# Reading a minibinder's interface with a SpoIIAA-like protein

The binder covers a surface of the SpoIIAA-like protein from Leeuwenhoekiella where helices, rich in hydrophobic side chains, meet neighboring loops. It is an 80-residue minibinder that rests its first two helices on this site.

Target sequence: MKIEKRLDLGIGVIEFTKNIAMGYVNPSVNFDDKERKAFLEACLKHFDGKPFGYISVRKHSYSINPLIYTQLNTVESLKAFAIVPFSKLSKDIAKIEGKFYHNPFGIFDDLEEAVKWMEEKIEEAS

Starting binder sequence: NAEEQEWKITIIFLNISIKFGEEDGPTVEIAEDLIDFAKYFKEEIKKSPLGLDELVVIVDKILVAINKLKEEAKIAEAAQ

Backbone model:
Amino acid sequence: MKIEKRLDLGIGVIEFTKNIAMGYVNPSVNFDDKERKAFLEACLKHFDGKPFGYISVRKHSYSINPLIYTQLNTVESLKAFAIVPFSKLSKDIAKIEGKFYHNPFGIFDDLEEAVKWMEEKIEEAS
Amino acid sequence: NAEEQEWKITIIFLNISIKFGEEDGPTVEIAEDLIDFAKYFKEEIKKSPLGLDELVVIVDKILVAINKLKEEAKIAEAAQ
Repeated sequence: MKIEKRLDLGIGVIEFTKNIAMGYVNPSVNFDDKERKAFLEACLKHFDGKPFGYISVRKHSYSINPLIYTQLNTVESLKAFAIVPFSKLSKDIAKIEGKFYHNPFGIFDDLEEAVKWMEEKIEEAS
Repeated sequence: NAEEQEWKITIIFLNISIKFGEEDGPTVEIAEDLIDFAKYFKEEIKKSPLGLDELVVIVDKILVAINKLKEEAKIAEAAQ
């Protein structure tokens, strides 16, 4: 996996491969509609209508409004969403988050597995 | 303290999830998952030497609200 681009959005960082965005949100961010818009706009600009997947790589606690997933359900070029949690509690929260997302959703203990799964989901949607 | 901050953020997530469920038409499955998680979370708070009685009380109030959400979801699903 090769990183083609890295963006610092102030509230976090996105690292891009050919077809995957990996997001790293800063500690204690309130991830709500504004934050969702910023991350999604960066992804849409980078992938320019091509199919892609997003991986939330969680290294710190931050709050998430589940409403962000209802807005993501309708993004046609976003084919799947994955989470790599950092704790048992954050893994359990991620399982509940997935109930609000209606496209392919996965939870993984490490990034390499998340990337492999994501590439499979993007290929299936192509 | 990082553990206490994670607990406070978890409480915020639970409150937002309840509010969102009320607005979009709750499902019994989501309400049951929230109940199971909130019960687990309450026990984790109690186990810690940081176990704050205030947070346990807040989670108990959240459980009351989730159970109300579940009953509303049952009514909505039965009406379909």

At the outset, binder helix 1 reaches the target's loops around S63 and S87 and its helical residues P66, L67 and I93. Binder helix 2 follows the target from L89 to F100. All structures and effects on binding described here are computed predictions, not measurements.

Mutations are always in the binder. Each variant is built from and compared with the parent, the best design so far.

## 1. F20M+F41E

Q: Does F20M+F41E give the target a stronger partner than the parent?

A: No, a weaker one is predicted, so the parent stays. Binder F20 lies against target L67, T70 and F100, and binder F41 against target L89. The variant cannot be placed reliably. Losing aromatic packing may hurt, but neither mutation can be blamed alone.

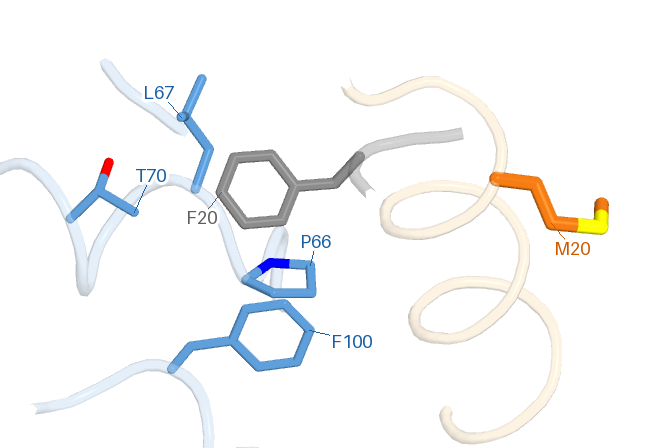
F20M overlaid on the parent's pose, with the old side chain gray, the new one orange, and target P66, L67, T70 and F100 blue. Dashes in these pictures mark polar contacts in a single prediction; the description keeps to bonds found in a majority of the models.

## 2. E6Q

Q: If E6Q is made, would you call the result a stronger or weaker binder?

A: Weaker, by prediction, and it is dropped. Binder E6 hydrogen-bonds to target S87 and touches F86 and L89. Glutamine is similar in size but neutral, so charge may matter, though there is no dependable bound structure to show how.

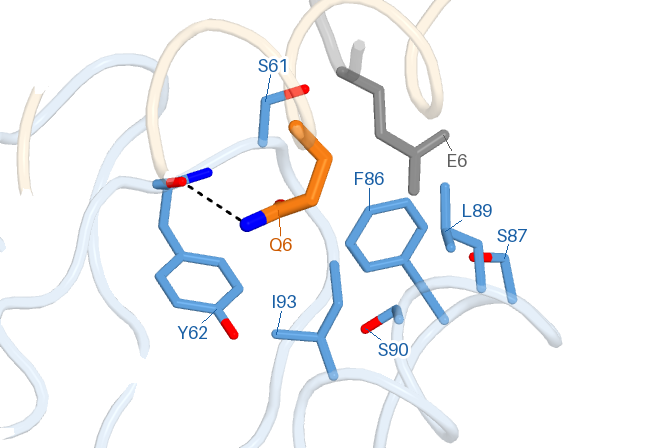
E6Q with target S61, F86, S87 and L89.

## 3. Y40F

Q: Suppose Y40F is introduced. What happens to binding?

A: Predicted binding decreases, and tyrosine stays. Binder Y40 only grazes target K88, L89 and D92, and the variant's placement is uncertain. These faint contacts do not explain the cost of removing the hydroxyl.

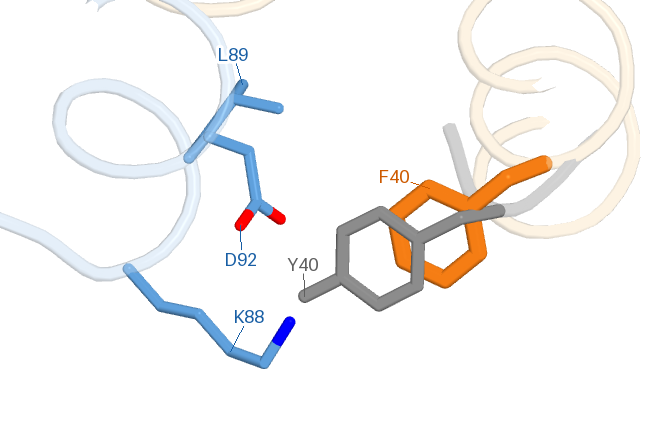
Y40F with target K88, L89 and D92.

## 4. I12D+D33W

Q: How does I12D+D33W fare compared with the parent?

A: It fares worse in the prediction and is set aside. Binder I12 rests on target S63, while binder D33 forms a salt bridge with target K99. Both positions change chemistry sharply, but the new contacts are unclear and the two effects cannot be separated.

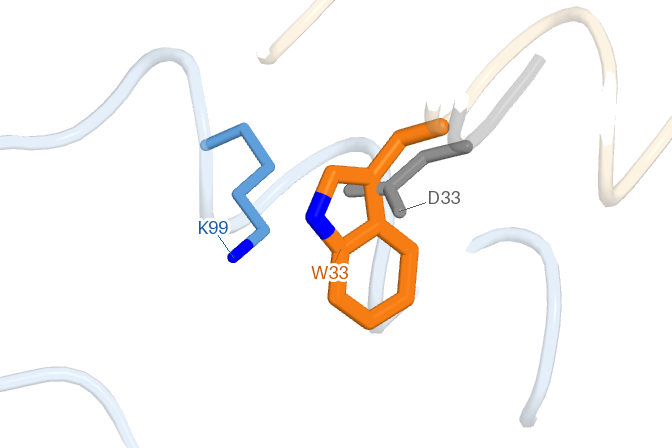
D33W with target K99.

## 5. F20R

Q: Does F20R do anything to binding at all?

A: Yes, it weakens predicted binding, so F20 remains. No trustworthy placement emerges for the variant. The parent's ring sits among target L67, T70 and F100, a largely nonpolar patch that probably offers little to a charged arginine.

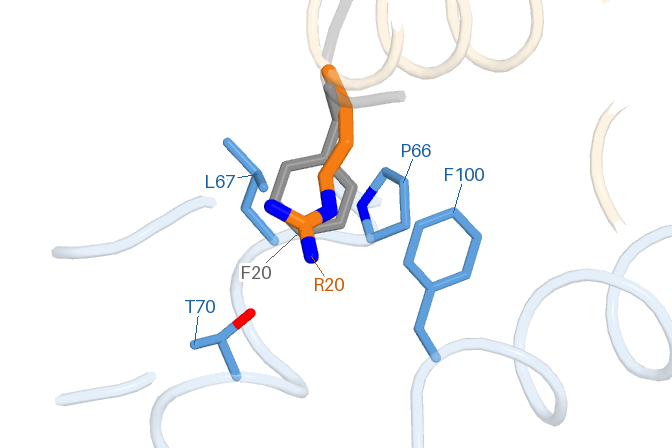
F20R with target P66, L67, T70 and F100.

## 6. I9D

Q: Pick the word for the I9D variant's binding: stronger or weaker?

A: Stronger, by a large predicted margin, and this becomes the parent. On binder helix 1, I9 lies against target loop residues S61, Y62 and S63. Aspartate keeps those contacts and adds a hydrogen bond to S61, which binder E6 now touches too. The serine-bearing loop seems to suit a short hydrogen-bond acceptor.

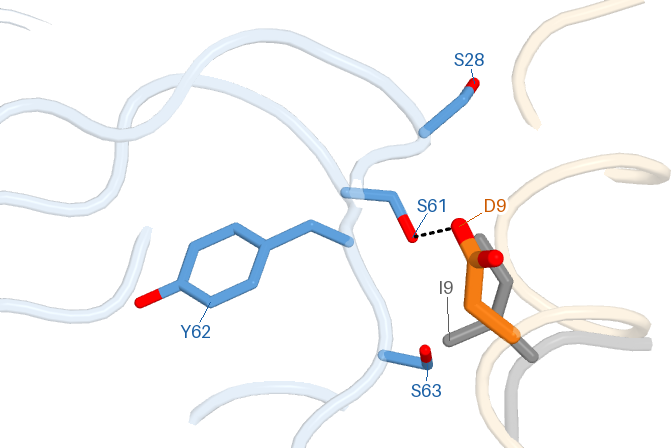
I9D with target S28, S61, Y62 and S63.

## 7. I16N

Q: Could you check whether I16N gives the target a stronger partner than the parent?

A: Yes, a far stronger one is predicted, and I16N is carried forward. Binder I16, on helix 1, simply rests against target N65. Asparagine retains that contact and hydrogen-bonds to target N30 and the backbone of I64. Its amide probably satisfies polar loop groups that isoleucine cannot.

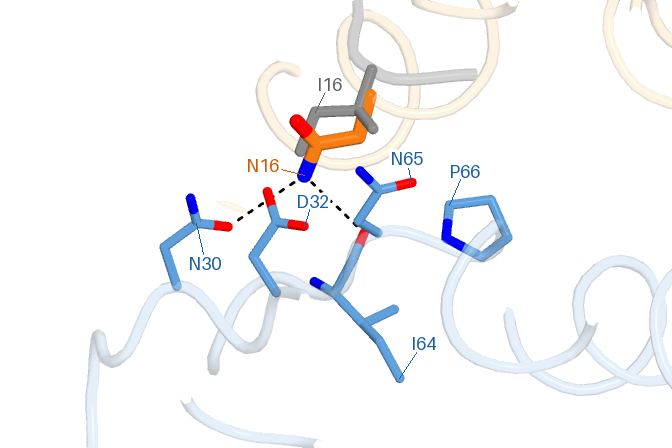
I16N with target N30, I64, N65 and P66.

## 8. D24R

Q: With D24R in place, would you expect a stronger or weaker binder?

A: Stronger, as modelled, and D24R joins the parent. Binder D24, late in helix 1, has no lasting target contact. Arginine just brushes target L67 and T70, while binder F20 gains contact with T70. Longer reach or altered charge may help, but such light contacts leave the cause open.

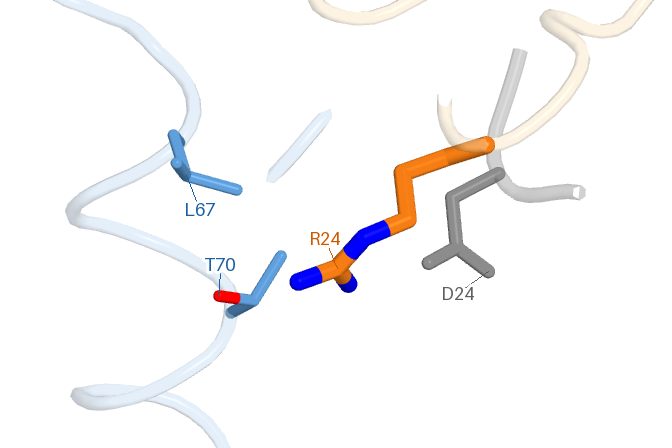
D24R with target L67 and T70.

## 9. E6D+F20W

Q: What happens to binding when E6D+F20W is introduced?

A: Predicted binding decreases sharply, and the parent stands. The shorter binder D6 hydrogen-bonds to target S61 instead of S87 and loses L89. The bulkier binder W20 keeps target L67 and F100 but trades T70 for P66. Either shift, or both, could be responsible.

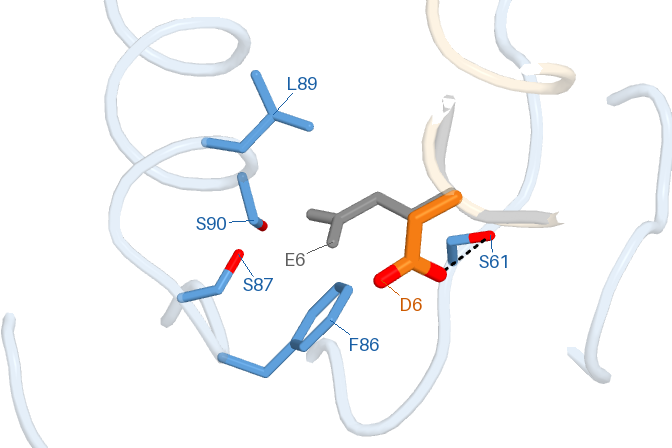
E6D with target S61, F86, S87 and L89.

## 10. E6F

Q: Briefly, how does E6F fare against the target compared with the parent?

A: It is predicted to fare far worse and is discarded. Phenylalanine keeps contact with target S61, F86 and L89 and adds I93, while binder Y40 settles against L89. However, the hydrogen bond to target S87 disappears. Together with E6Q, this suggests that glutamate's charged, hydrogen-bonding tip matters more than extra packing.

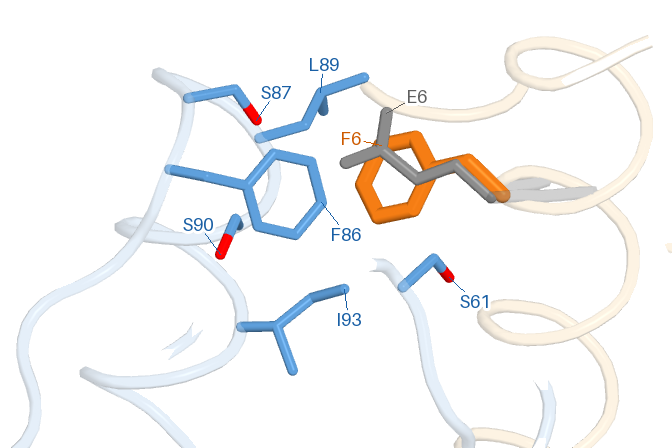
E6F with target S61, F86, S87, L89 and I93.

## 11. N16T

Q: Does N16T affect binding at all?

A: Yes, it weakens computed binding, so N16 stays. Threonine still touches target N65 but loses the hydrogen bond to the I64 backbone, and binder F13 loses contact with I64. Polarity alone seems insufficient without the amide's reach and geometry.

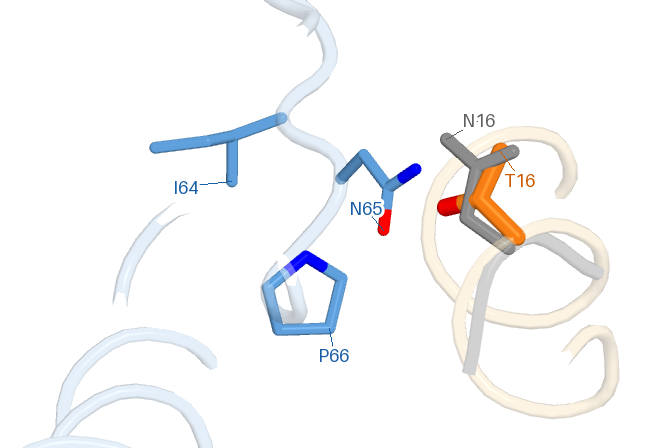
N16T with target I64, N65 and P66.

## 12. L34R

Q: Which word fits the L34R variant's binding: stronger or weaker?

A: Weaker, by a wide predicted margin, and leucine is retained. Binder L34, on helix 2, sits against target I96. Arginine touches both I96 and F100, but binder E29 loses its salt bridge to target K99, and binder I30 loses K99 too. Binder N16 does gain a hydrogen bond to target N30, a contact that comes and goes between models. A positive charge probably sits poorly beside hydrophobic residues and a lysine.

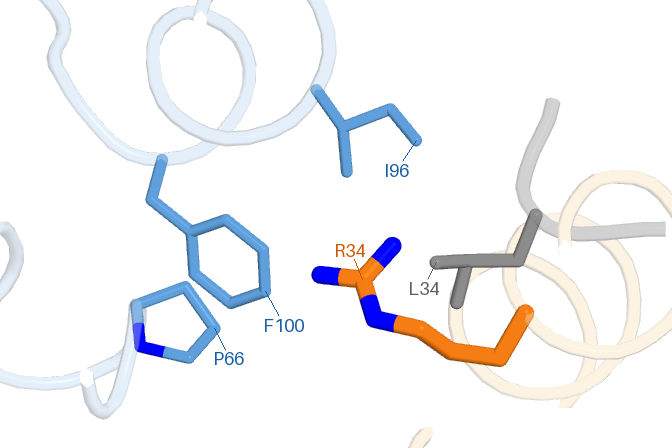
L34R with target P66, I96 and F100.

## 13. D33E

Q: Does D33E offer the target a stronger partner than the parent?

A: No, a roughly equivalent one is predicted, and the parent is unchanged. Binder E33 touches target K99 without forming the salt bridge that D33 makes. That particular bridge appears dispensable, at least while the position stays acidic.

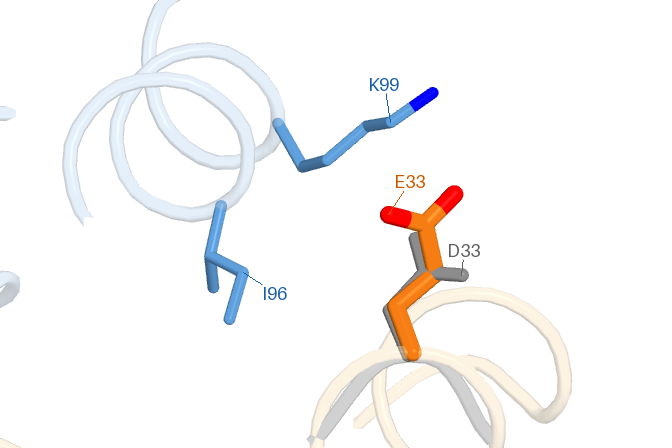
D33E with target I96 and K99.

## 14. F37L+K61I

Q: If F37L+K61I is made, is the result a stronger or weaker binder?

A: Neither; predicted binding is comparable, and the pair is not kept. Binder L37 holds target I93 and I96 but gives up L89 and D92. Binder position 61, on helix 3, has no stable target contact either way. New contacts may compensate: binder D9 hydrogen-bonds to the target's Y62 backbone, and binder E29 and D33 lean on target K99 and I96, respectively.

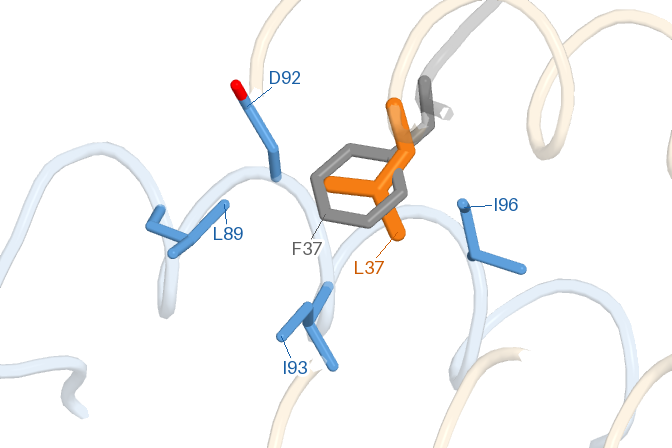
F37L with target L89, D92, I93 and I96.

## 15. D9Y+I30E

Q: Suppose D9Y+I30E goes in. What happens to binding?

A: Modelled binding decreases greatly, and both mutations are dropped. Binder Y9 still covers target S61, Y62 and S63 but hydrogen-bonds to S28 instead of S61. Binder I30 packs against target K99 and F100, whereas E30 only skims F100. Either the redirected bond or the lost packing could contribute.

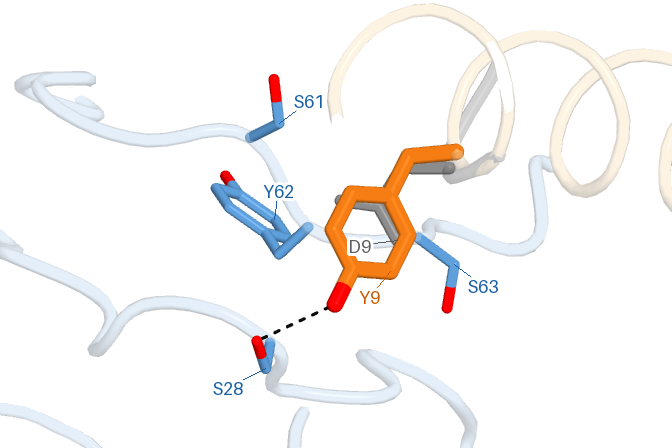
D9Y with target S28, S61, Y62 and S63.

## 16. W7F+P26V

Q: How would you describe W7F+P26V compared with the parent?

A: It fares better in the prediction and becomes the parent. On binder helix 1, F7 rests against target L89, which W7 hardly reaches. Binder loop position 26 goes from no steady contact to a light touch on target F100. Binder R24, E29 and Y40 also gain packing against target L67, K99 and L89, respectively. The overall fit may be closer, but neither mutation earns the credit alone.

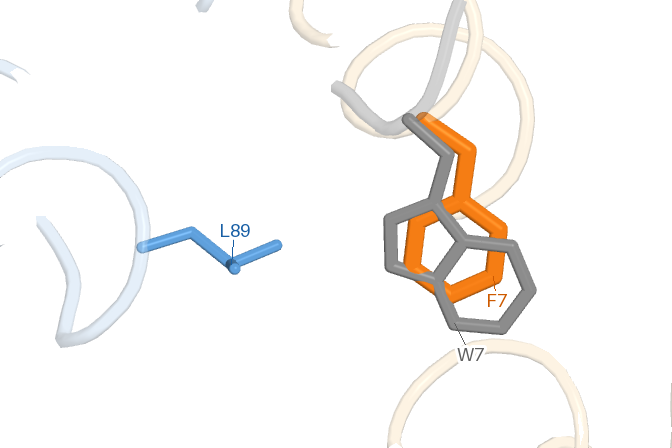
W7F with target L89.

## 17. T10V

Q: Does T10V do anything to binding?

A: Not really; it is predicted to be neutral, and T10 stays. Threonine and valine have similar shapes and both meet target I93, so the hydroxyl seems unimportant. Binder D33 gains contact with target I96 without evident benefit.

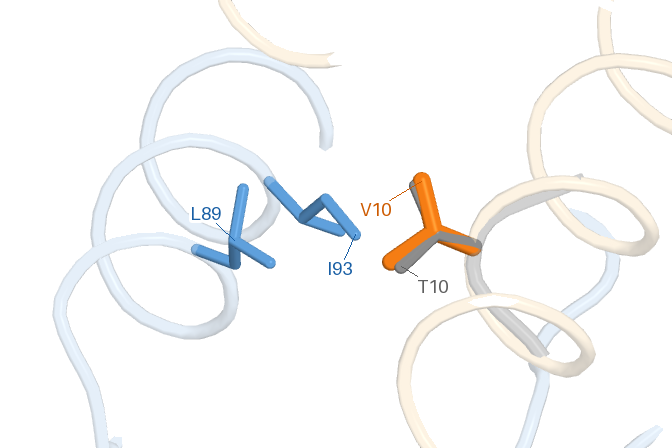
T10V with target L89 and I93.

## The resulting design

The best design overall is variant 16, which carries W7F+I9D+I16N+D24R+P26V. It is predicted to bind far better than the starting design, with a confidently modelled interface.

Final binder sequence: NAEEQEFKDTIIFLNNSIKFGEERGVTVEIAEDLIDFAKYFKEEIKKSPLGLDELVVIVDKILVAINKLKEEAKIAEAAQ

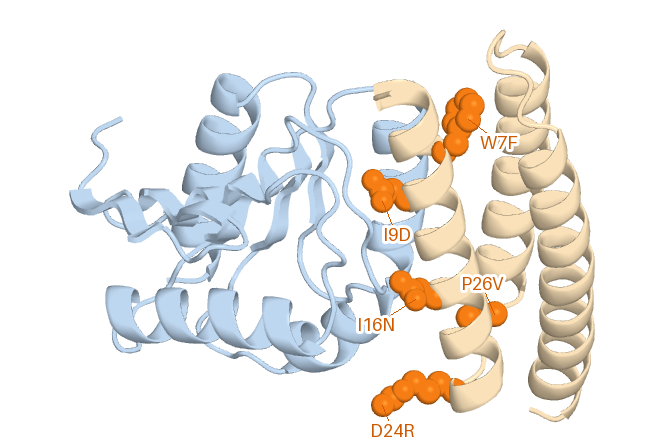
The whole final complex, with the target pale blue, the binder pale orange, and side chains that differ from the start as orange spheres.

## What this target wants from a binder

Facing the target's loops, the predictions favor specific polar side chains on binder helix 1: glutamate at 6 for target S87, aspartate at 9 for target S61, and asparagine at 16 for the target's I64 backbone.

Facing its helices, they favor mostly hydrophobic packing. Binder F20 covers target L67, T70 and F100, while binder I30, L34 and F37 follow the helix bearing target I96. Binder F7, Y40 and F41 gather around target L89. Binder F13 lies between the loop and helices but is never varied. At the edge, binder E29 and D33 pair with target K99, arginine is preferred to aspartate at binder position 24, and F7 and V26 are favored as a pair. T10V, D33E and F37L+K61I are tolerated.

The predictions argue against arginine at binder positions 20 and 34, glutamine or phenylalanine at 6, isoleucine at 9 or 16, threonine at 16, and phenylalanine at 40. Extra packing is not a dependable substitute for a well-placed hydrogen bond.